User: A loop threonine, ringed by a nanobody's aromatic side chains, marks this site on a cytochrome c5 family protein from Oceanospirillales.

Target: MIKKLSTGLLLVIACSANATDDYSKELYDIYCTACHAVAASGAPQAFTSEWDDRLDKGITTLVNNAINGIGNMPPMGTCAECSAEDLEDIIRYMAQEQ

Starting nanobody: EVQLVESGGGVVQPGRSLRLSCAASGFTFSSSSLHWVRQAPGKGLEWIGNIWDDGNEYYNPSLKSLVTISRDDSTNTLYLQMNSLRAEDTAIYYCARFGPNSRNKRTIHRSWGKGTLVTVSS

This is the structural model for those sequences.
Amino acid sequence: MIKKLSTGLLLVIACSANATDDYSKELYDIYCTACHAVAASGAPQAFTSEWDDRLDKGITTLVNNAINGIGNMPPMGTCAECSAEDLEDIIRYMAQEQ
Amino acid sequence: EVQLVESGGGVVQPGRSLRLSCAASGFTFSSSSLHWVRQAPGKGLEWIGNIWDDGNEYYNPSLKSLVTISRDDSTNTLYLQMNSLRAEDTAIYYCARFGPNSRNKRTIHRSWGKGTLVTVSS
Repeated sequence: MIKKLSTGLLLVIACSANATDDYSKELYDIYCTACHAVAASGAPQAFTSEWDDRLDKGITTLVNNAINGIGNMPPMGTCAECSAEDLEDIIRYMAQEQ
Repeated sequence: EVQLVESGGGVVQPGRSLRLSCAASGFTFSSSSLHWVRQAPGKGLEWIGNIWDDGNEYYNPSLKSLVTISRDDSTNTLYLQMNSLRAEDTAIYYCARFGPNSRNKRTIHRSWGKGTLVTVSS
């Protein structure tokens, strides 16, 4: 029985060092898109200017809010195993310019 | 070796309920966060929710009224209860263990079951 579909497997885009961190992107894809890529959620949407003013309030504040949960954002963004550094990296990833 | 084996799928009529099970082995189940994910035909993966080792449950907001995740640490079993099933819930349902790897920094461990097919059809 050979119903293996090598479909949808990773397209490795070989990029330079310091490329957008594949690790942070994967965490975002796994944990964050259900809210941060769905406009009806009310969450600040990834890759939009909604992050500009939030970043001005300080990355540490944003990370602490993610750790503790704020409003409808659950603690740690549902990622029990994420570190504060992981959350910071994801926030910076979502806040990239369009 | 991590193993995750889903069961309980099948053909059900719209409006019915179904409970899926996931038997786990090869890791410390009681200290792990576990996920349910589904893939409808021709679509991408959709995260359903997870349950943390402390019992906290988190759900995709679009699905939270339809599903409940639970775990039984004494039998190493993860469950997905689905209610009021609709045709669009037809998908392969996967039990999964993934997340940051505590032993290999900046890597993601991931283990998936082979999935169980749920077909919601009249």

How should I read its mutants?

Model: That threonine is the target's T78. Every change is to the binder, each mutant builds on the best design so far, and numbering is sequential along each chain. All structures and binding outcomes are computed estimates, not measurements.

User: What is your verdict on S to A at position 33 with W to R at position 52: help, hindrance or neither?

Model: A predicted hindrance. S33 hydrogen-bonds to target E81, while W52 lies against target M76, T78 and A80 and bonds to T78's backbone. The mutant cannot be placed reliably, and either loss could matter.

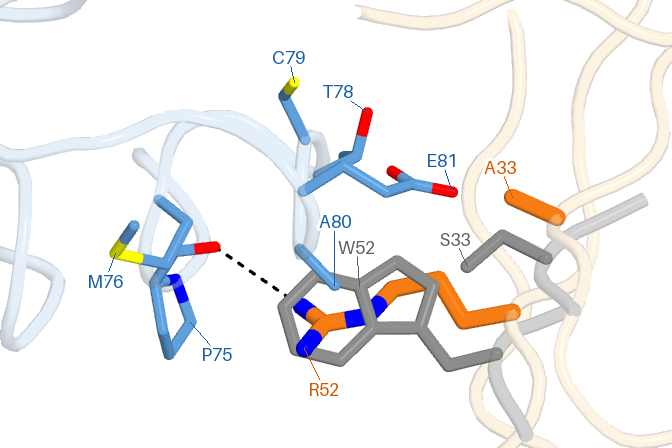
Positions 52 (W to R) and 33 (S to A) near target T78 and E81, with old side chains gray, new ones orange and target residues blue. These views use one predicted model apiece and draw its polar contacts as dashes; the text counts only contacts that most of the models share.

User: Does Y to K at position 58 with P to W at position 100 push affinity up or down?

Model: Far down, in the prediction. Y58 rests on target P74 and T78, and P100 on target L27, C79, E81 and C82. No dependable pose emerges; lost ring packing or added bulk could be responsible.

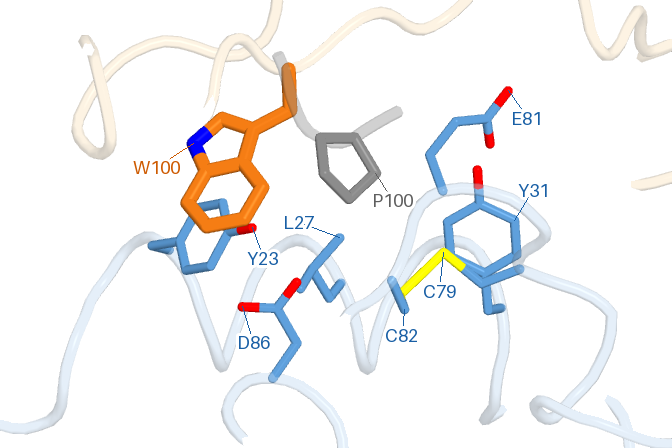
P to W at position 100, overlaid on the earlier pose near target L27 and E81.

User: Does R to K at position 110 leave binding better or worse?

Model: Neither; predicted binding is about equal, so R110 stays. Both positive side chains form a salt bridge with target E26.

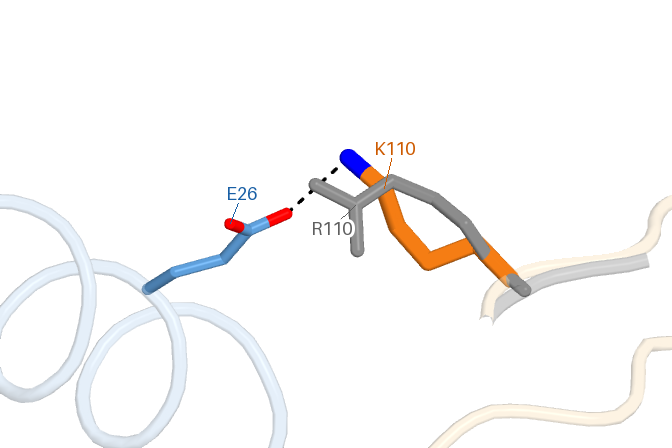
R to K at position 110 beside target E26.

User: Is Y to N at position 58 a help or a hindrance?

Model: A large predicted hindrance, leaving the pose uncertain. Small, polar asparagine probably cannot replace the broad ring covering target P74 and T78.

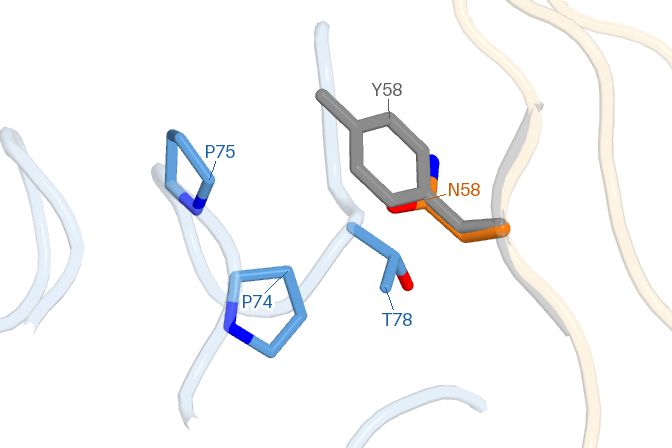
Y to N at position 58, overlaid on the earlier pose near target P74 and T78.

User: Which way does affinity move with S to D at position 33, N to D at position 50, Y to R at position 58 and F to R at position 98?

Model: Far down, as modelled, with no trustworthy placement. Charges replace neutral residues that met target E81, T78, P74, I30 and Y31. D33 might repel target E81, but no single change can be blamed.

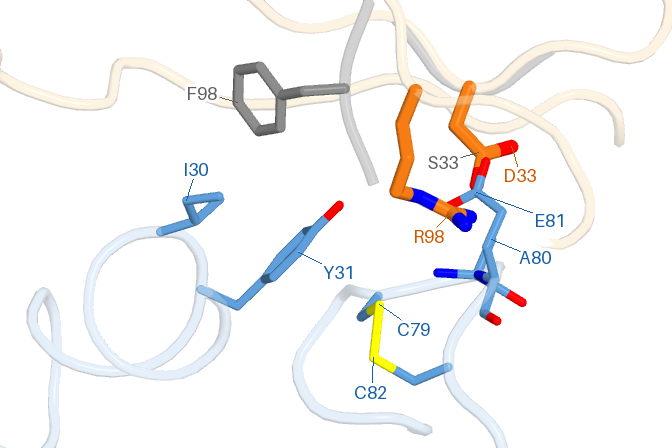
Positions 98 (F to R) and 33 (S to D), overlaid on the earlier pose near target Y31 and E81.

User: Is binding better or worse with Y to I at position 58 and R to P at position 106?

Model: Far worse, by prediction, and the pose is unresolved. Isoleucine offers target P74 no aromatic face, and proline cannot reproduce R106's salt bridge to target D89. Both may contribute.

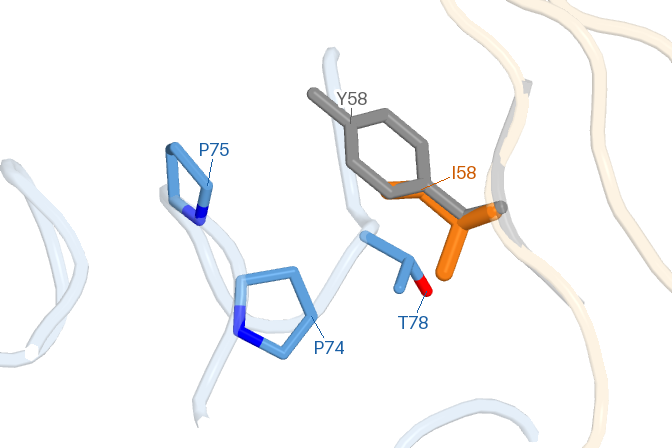
Y to I at position 58, overlaid on the earlier pose near target P74 and T78.

User: Do D to A at position 53, E to A at position 57, N to K at position 104 and R to K at position 110 help or hinder?

Model: They help predicted binding, making this the best design so far. Positions 53, 57 and 104 have no stable target contact before or after. K110 keeps the bridge to target E26, and W52 gains packing on target P75. A more positive binder may suit this acidic site.

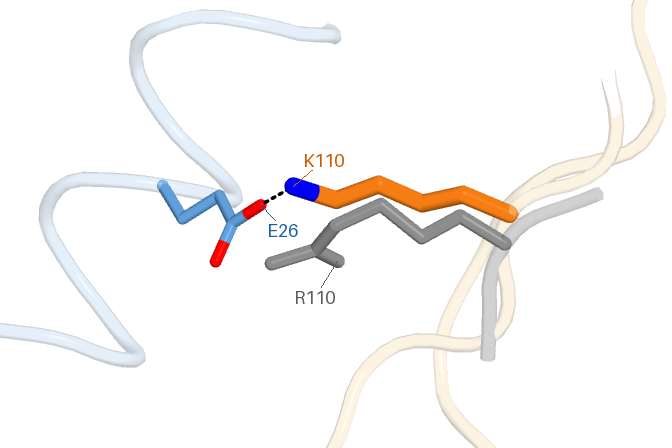
R to K at position 110 beside target E26.

User: Does G to V at position 99 with P to H at position 100 raise or lower affinity?

Model: It raises predicted affinity, and both changes carry forward. H100 hydrogen-bonds to target Y31 and keeps E81, giving up proline's other packing. Position 99 loses its faint touch on target Y31, F98 its backbone bond there, and Y58 its contact with target P75. These mixed contacts do not explain the gain.

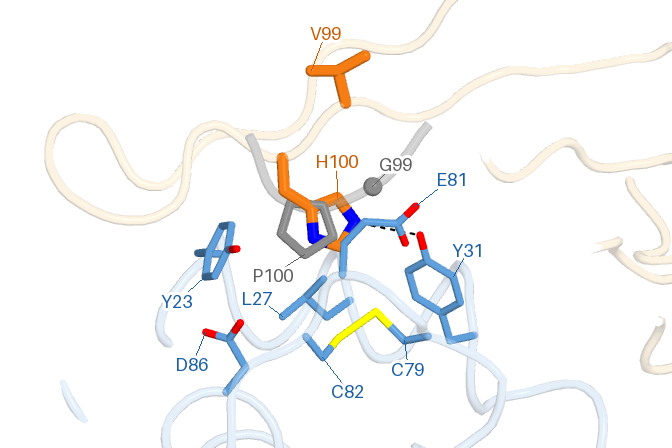
Positions 100 (P to H) and 99 (G to V) near target Y31 and E81.

User: Tell me whether H to G at position 100 with I to L at position 108 binds better or worse.

Model: Worse, in the model. Glycine gives up histidine's contacts with target Y31 and E81, only grazing Y23. Leucine keeps target Y23, E26 and L27 but misses I30, and the binder's R106 loses a bridge to target D21. Thinner packing is a plausible cause.

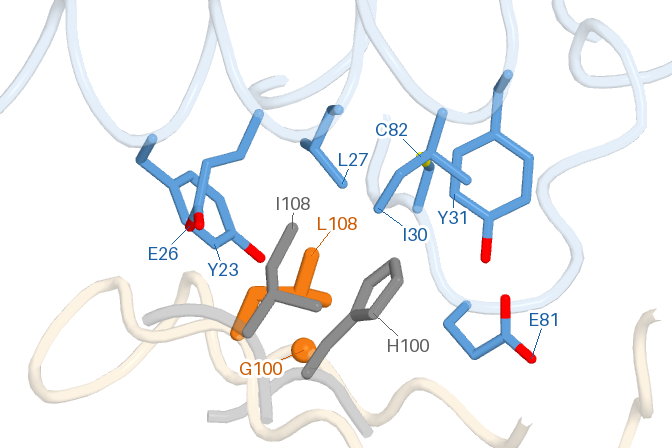
Positions 108 (I to L) and 100 (H to G) near target I30 and Y31.

User: What is your verdict on H to P at position 100 with K to S at position 110?

Model: A predicted help, and the new best design so far. Proline trades target Y31 for L27 while keeping E81. Serine merely brushes target E26, so that salt bridge seems dispensable, though neither change can be credited alone.

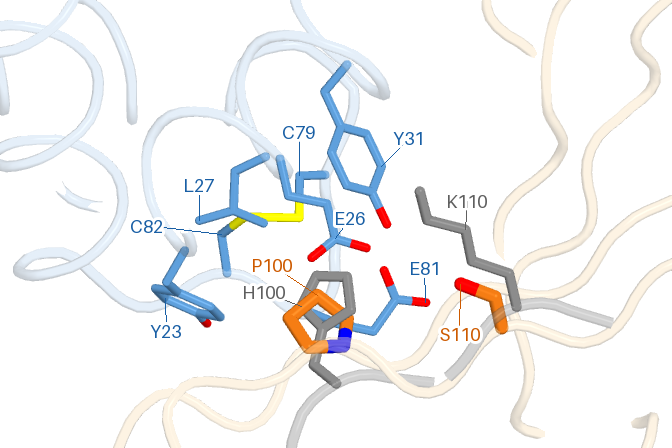
Positions 100 (H to P) and 110 (K to S) near target E26, L27 and E81.

User: Does Y to S at position 58 push affinity up or down?

Model: Sharply down, as computed. Tyrosine covers target P74, P75 and T78; serine reaches only P74. Despite new packing by the binder's N50 and F98, hydrogen bonds to target E81 and T78's backbone vanish, suggesting the ring steadies its neighbours.

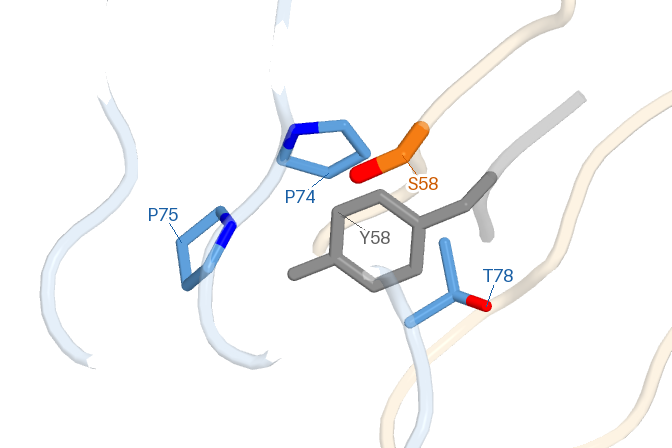
Y to S at position 58 beside target P74, P75 and T78.

User: Is binding better or worse with S to D at position 33, Y to S at position 58, S to E at position 102 and T to M at position 107?

Model: Far worse, by prediction, without a credible pose. S58 is already damaging alone. The added acids may also disturb hydrogen bonds from position 33 to target E81 and from 102 to target Y23, which T107 only skims.

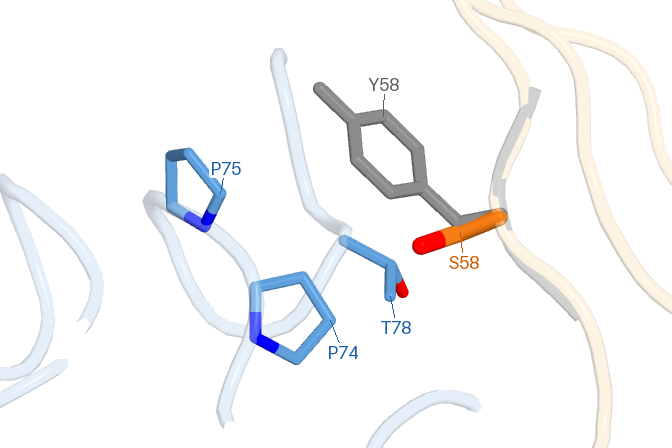
Y to S at position 58, overlaid on the earlier pose near target P74, P75 and T78.

User: Does S to R at position 33 with R to K at position 106 help or hinder?

Model: It greatly hinders predicted binding. R33 replaces serine's hydrogen bonds to target E81 with a salt bridge, and K106 bridges target E85 instead of D21 and D89. The binder's W47 loses target T78, perhaps because bulky R33 shifts the fit.

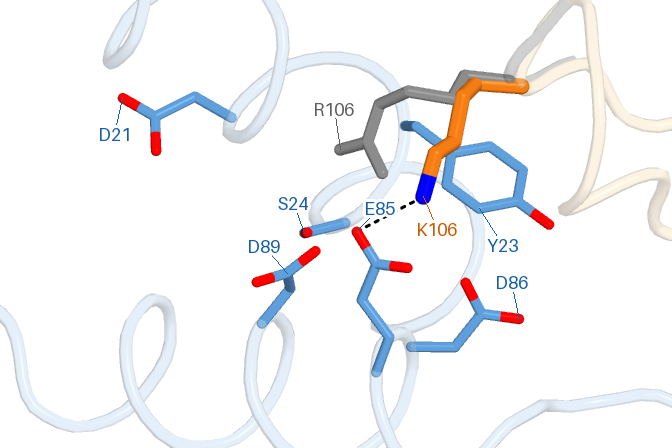
R to K at position 106 near target D21, E85 and D89.

User: Which way does R to K at position 106 with S to K at position 110 move affinity?

Model: Neither direction, the prediction suggests, so neither change is kept. K106 bridges target E85 and D89 rather than D21 and D89, and K110 regains the bridge to target E26. Lysine looks tolerable at 106, which casts suspicion on R33 in the previous mutant.

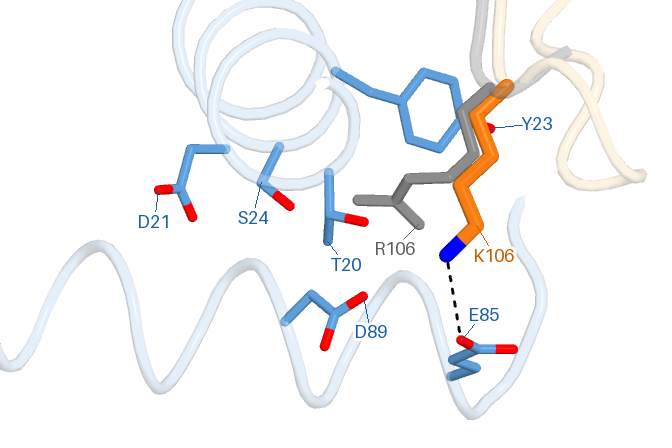
R to K at position 106 near target Y23, E85 and D89.

User: Does S to W at position 102 leave binding better or worse?

Model: Better, as modelled, and it carries forward. Serine contacts target Y23, whereas tryptophan has no lasting target contact. However, the binder's N101 gains hydrogen bonds to target Y23 and D86, and its P100 gains packing on target Y31. The benefit may come from reshaping the CDR3 loop.

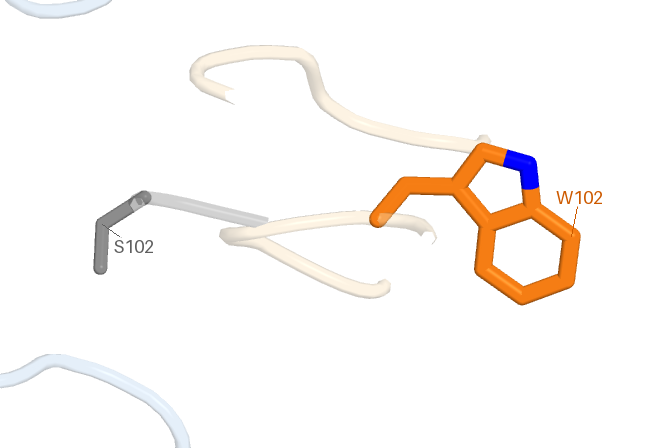
S to W at position 102, with the old binder overlaid on the new pose and no target residue close enough to draw.

User: And your verdict on H to L at position 35 with F to Y at position 98?

Model: A large predicted hindrance, with no reliable placement. H35 sits against target Y31, and F98 against target I30. Losing histidine's ring or burying a new hydroxyl could spoil that fit.

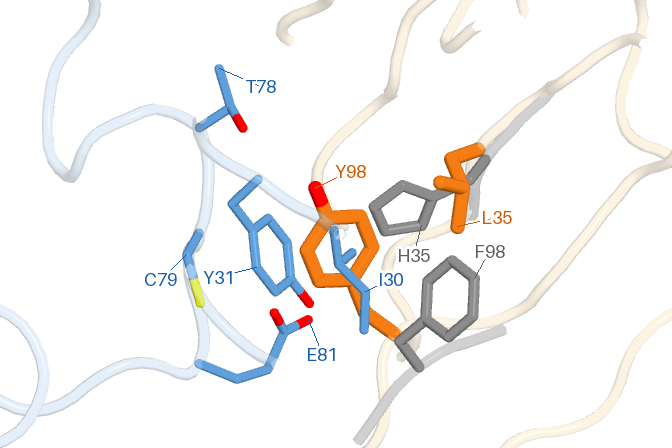
Positions 98 (F to Y) and 35 (H to L), overlaid on the earlier pose near target I30 and Y31.

User: Which design comes out best overall?

Model: The mutant that adds W102, whose predicted binding is far better than the start's. It also carries A53, A57, V99, K104 and S110.

Final sequence: EVQLVESGGGVVQPGRSLRLSCAASGFTFSSSSLHWVRQAPGKGLEWIGNIWADGNAYYNPSLKSLVTISRDDSTNTLYLQMNSLRAEDTAIYYCARFVPNWRKKRTIHSSWGKGTLVTVSS

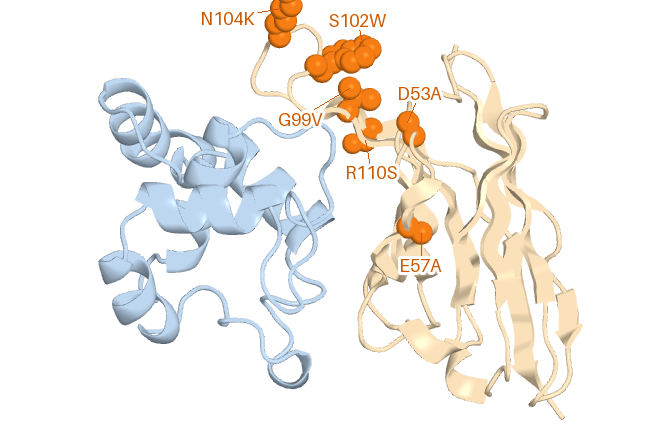
The final complex, with the target pale blue, the binder pale orange and side chains that differ from the start as orange spheres.

User: What does this target want from a binder?

Model: The predictions favor aromatic cover around target P74, P75 and T78, most clearly from the binder's Y58, alongside W47 and W52, with N50 bonding to the target backbone. They favor small, polar S33 facing target E81, and the binder's H35, F98, P100 and I108 fitted against the helix bearing target L27, I30 and Y31.

They also favor a positive side chain at 106 near target D89, polar N101 reaching target Y23 and D86, and W102, apparently indirectly. Fewer acidic binder residues may help, while position 110 needs no charge. They disfavor losing the ring at 58 and, on evidence from combined changes only, charge at 33, tryptophan or glycine at 100, and replacing H35, W52 or F98.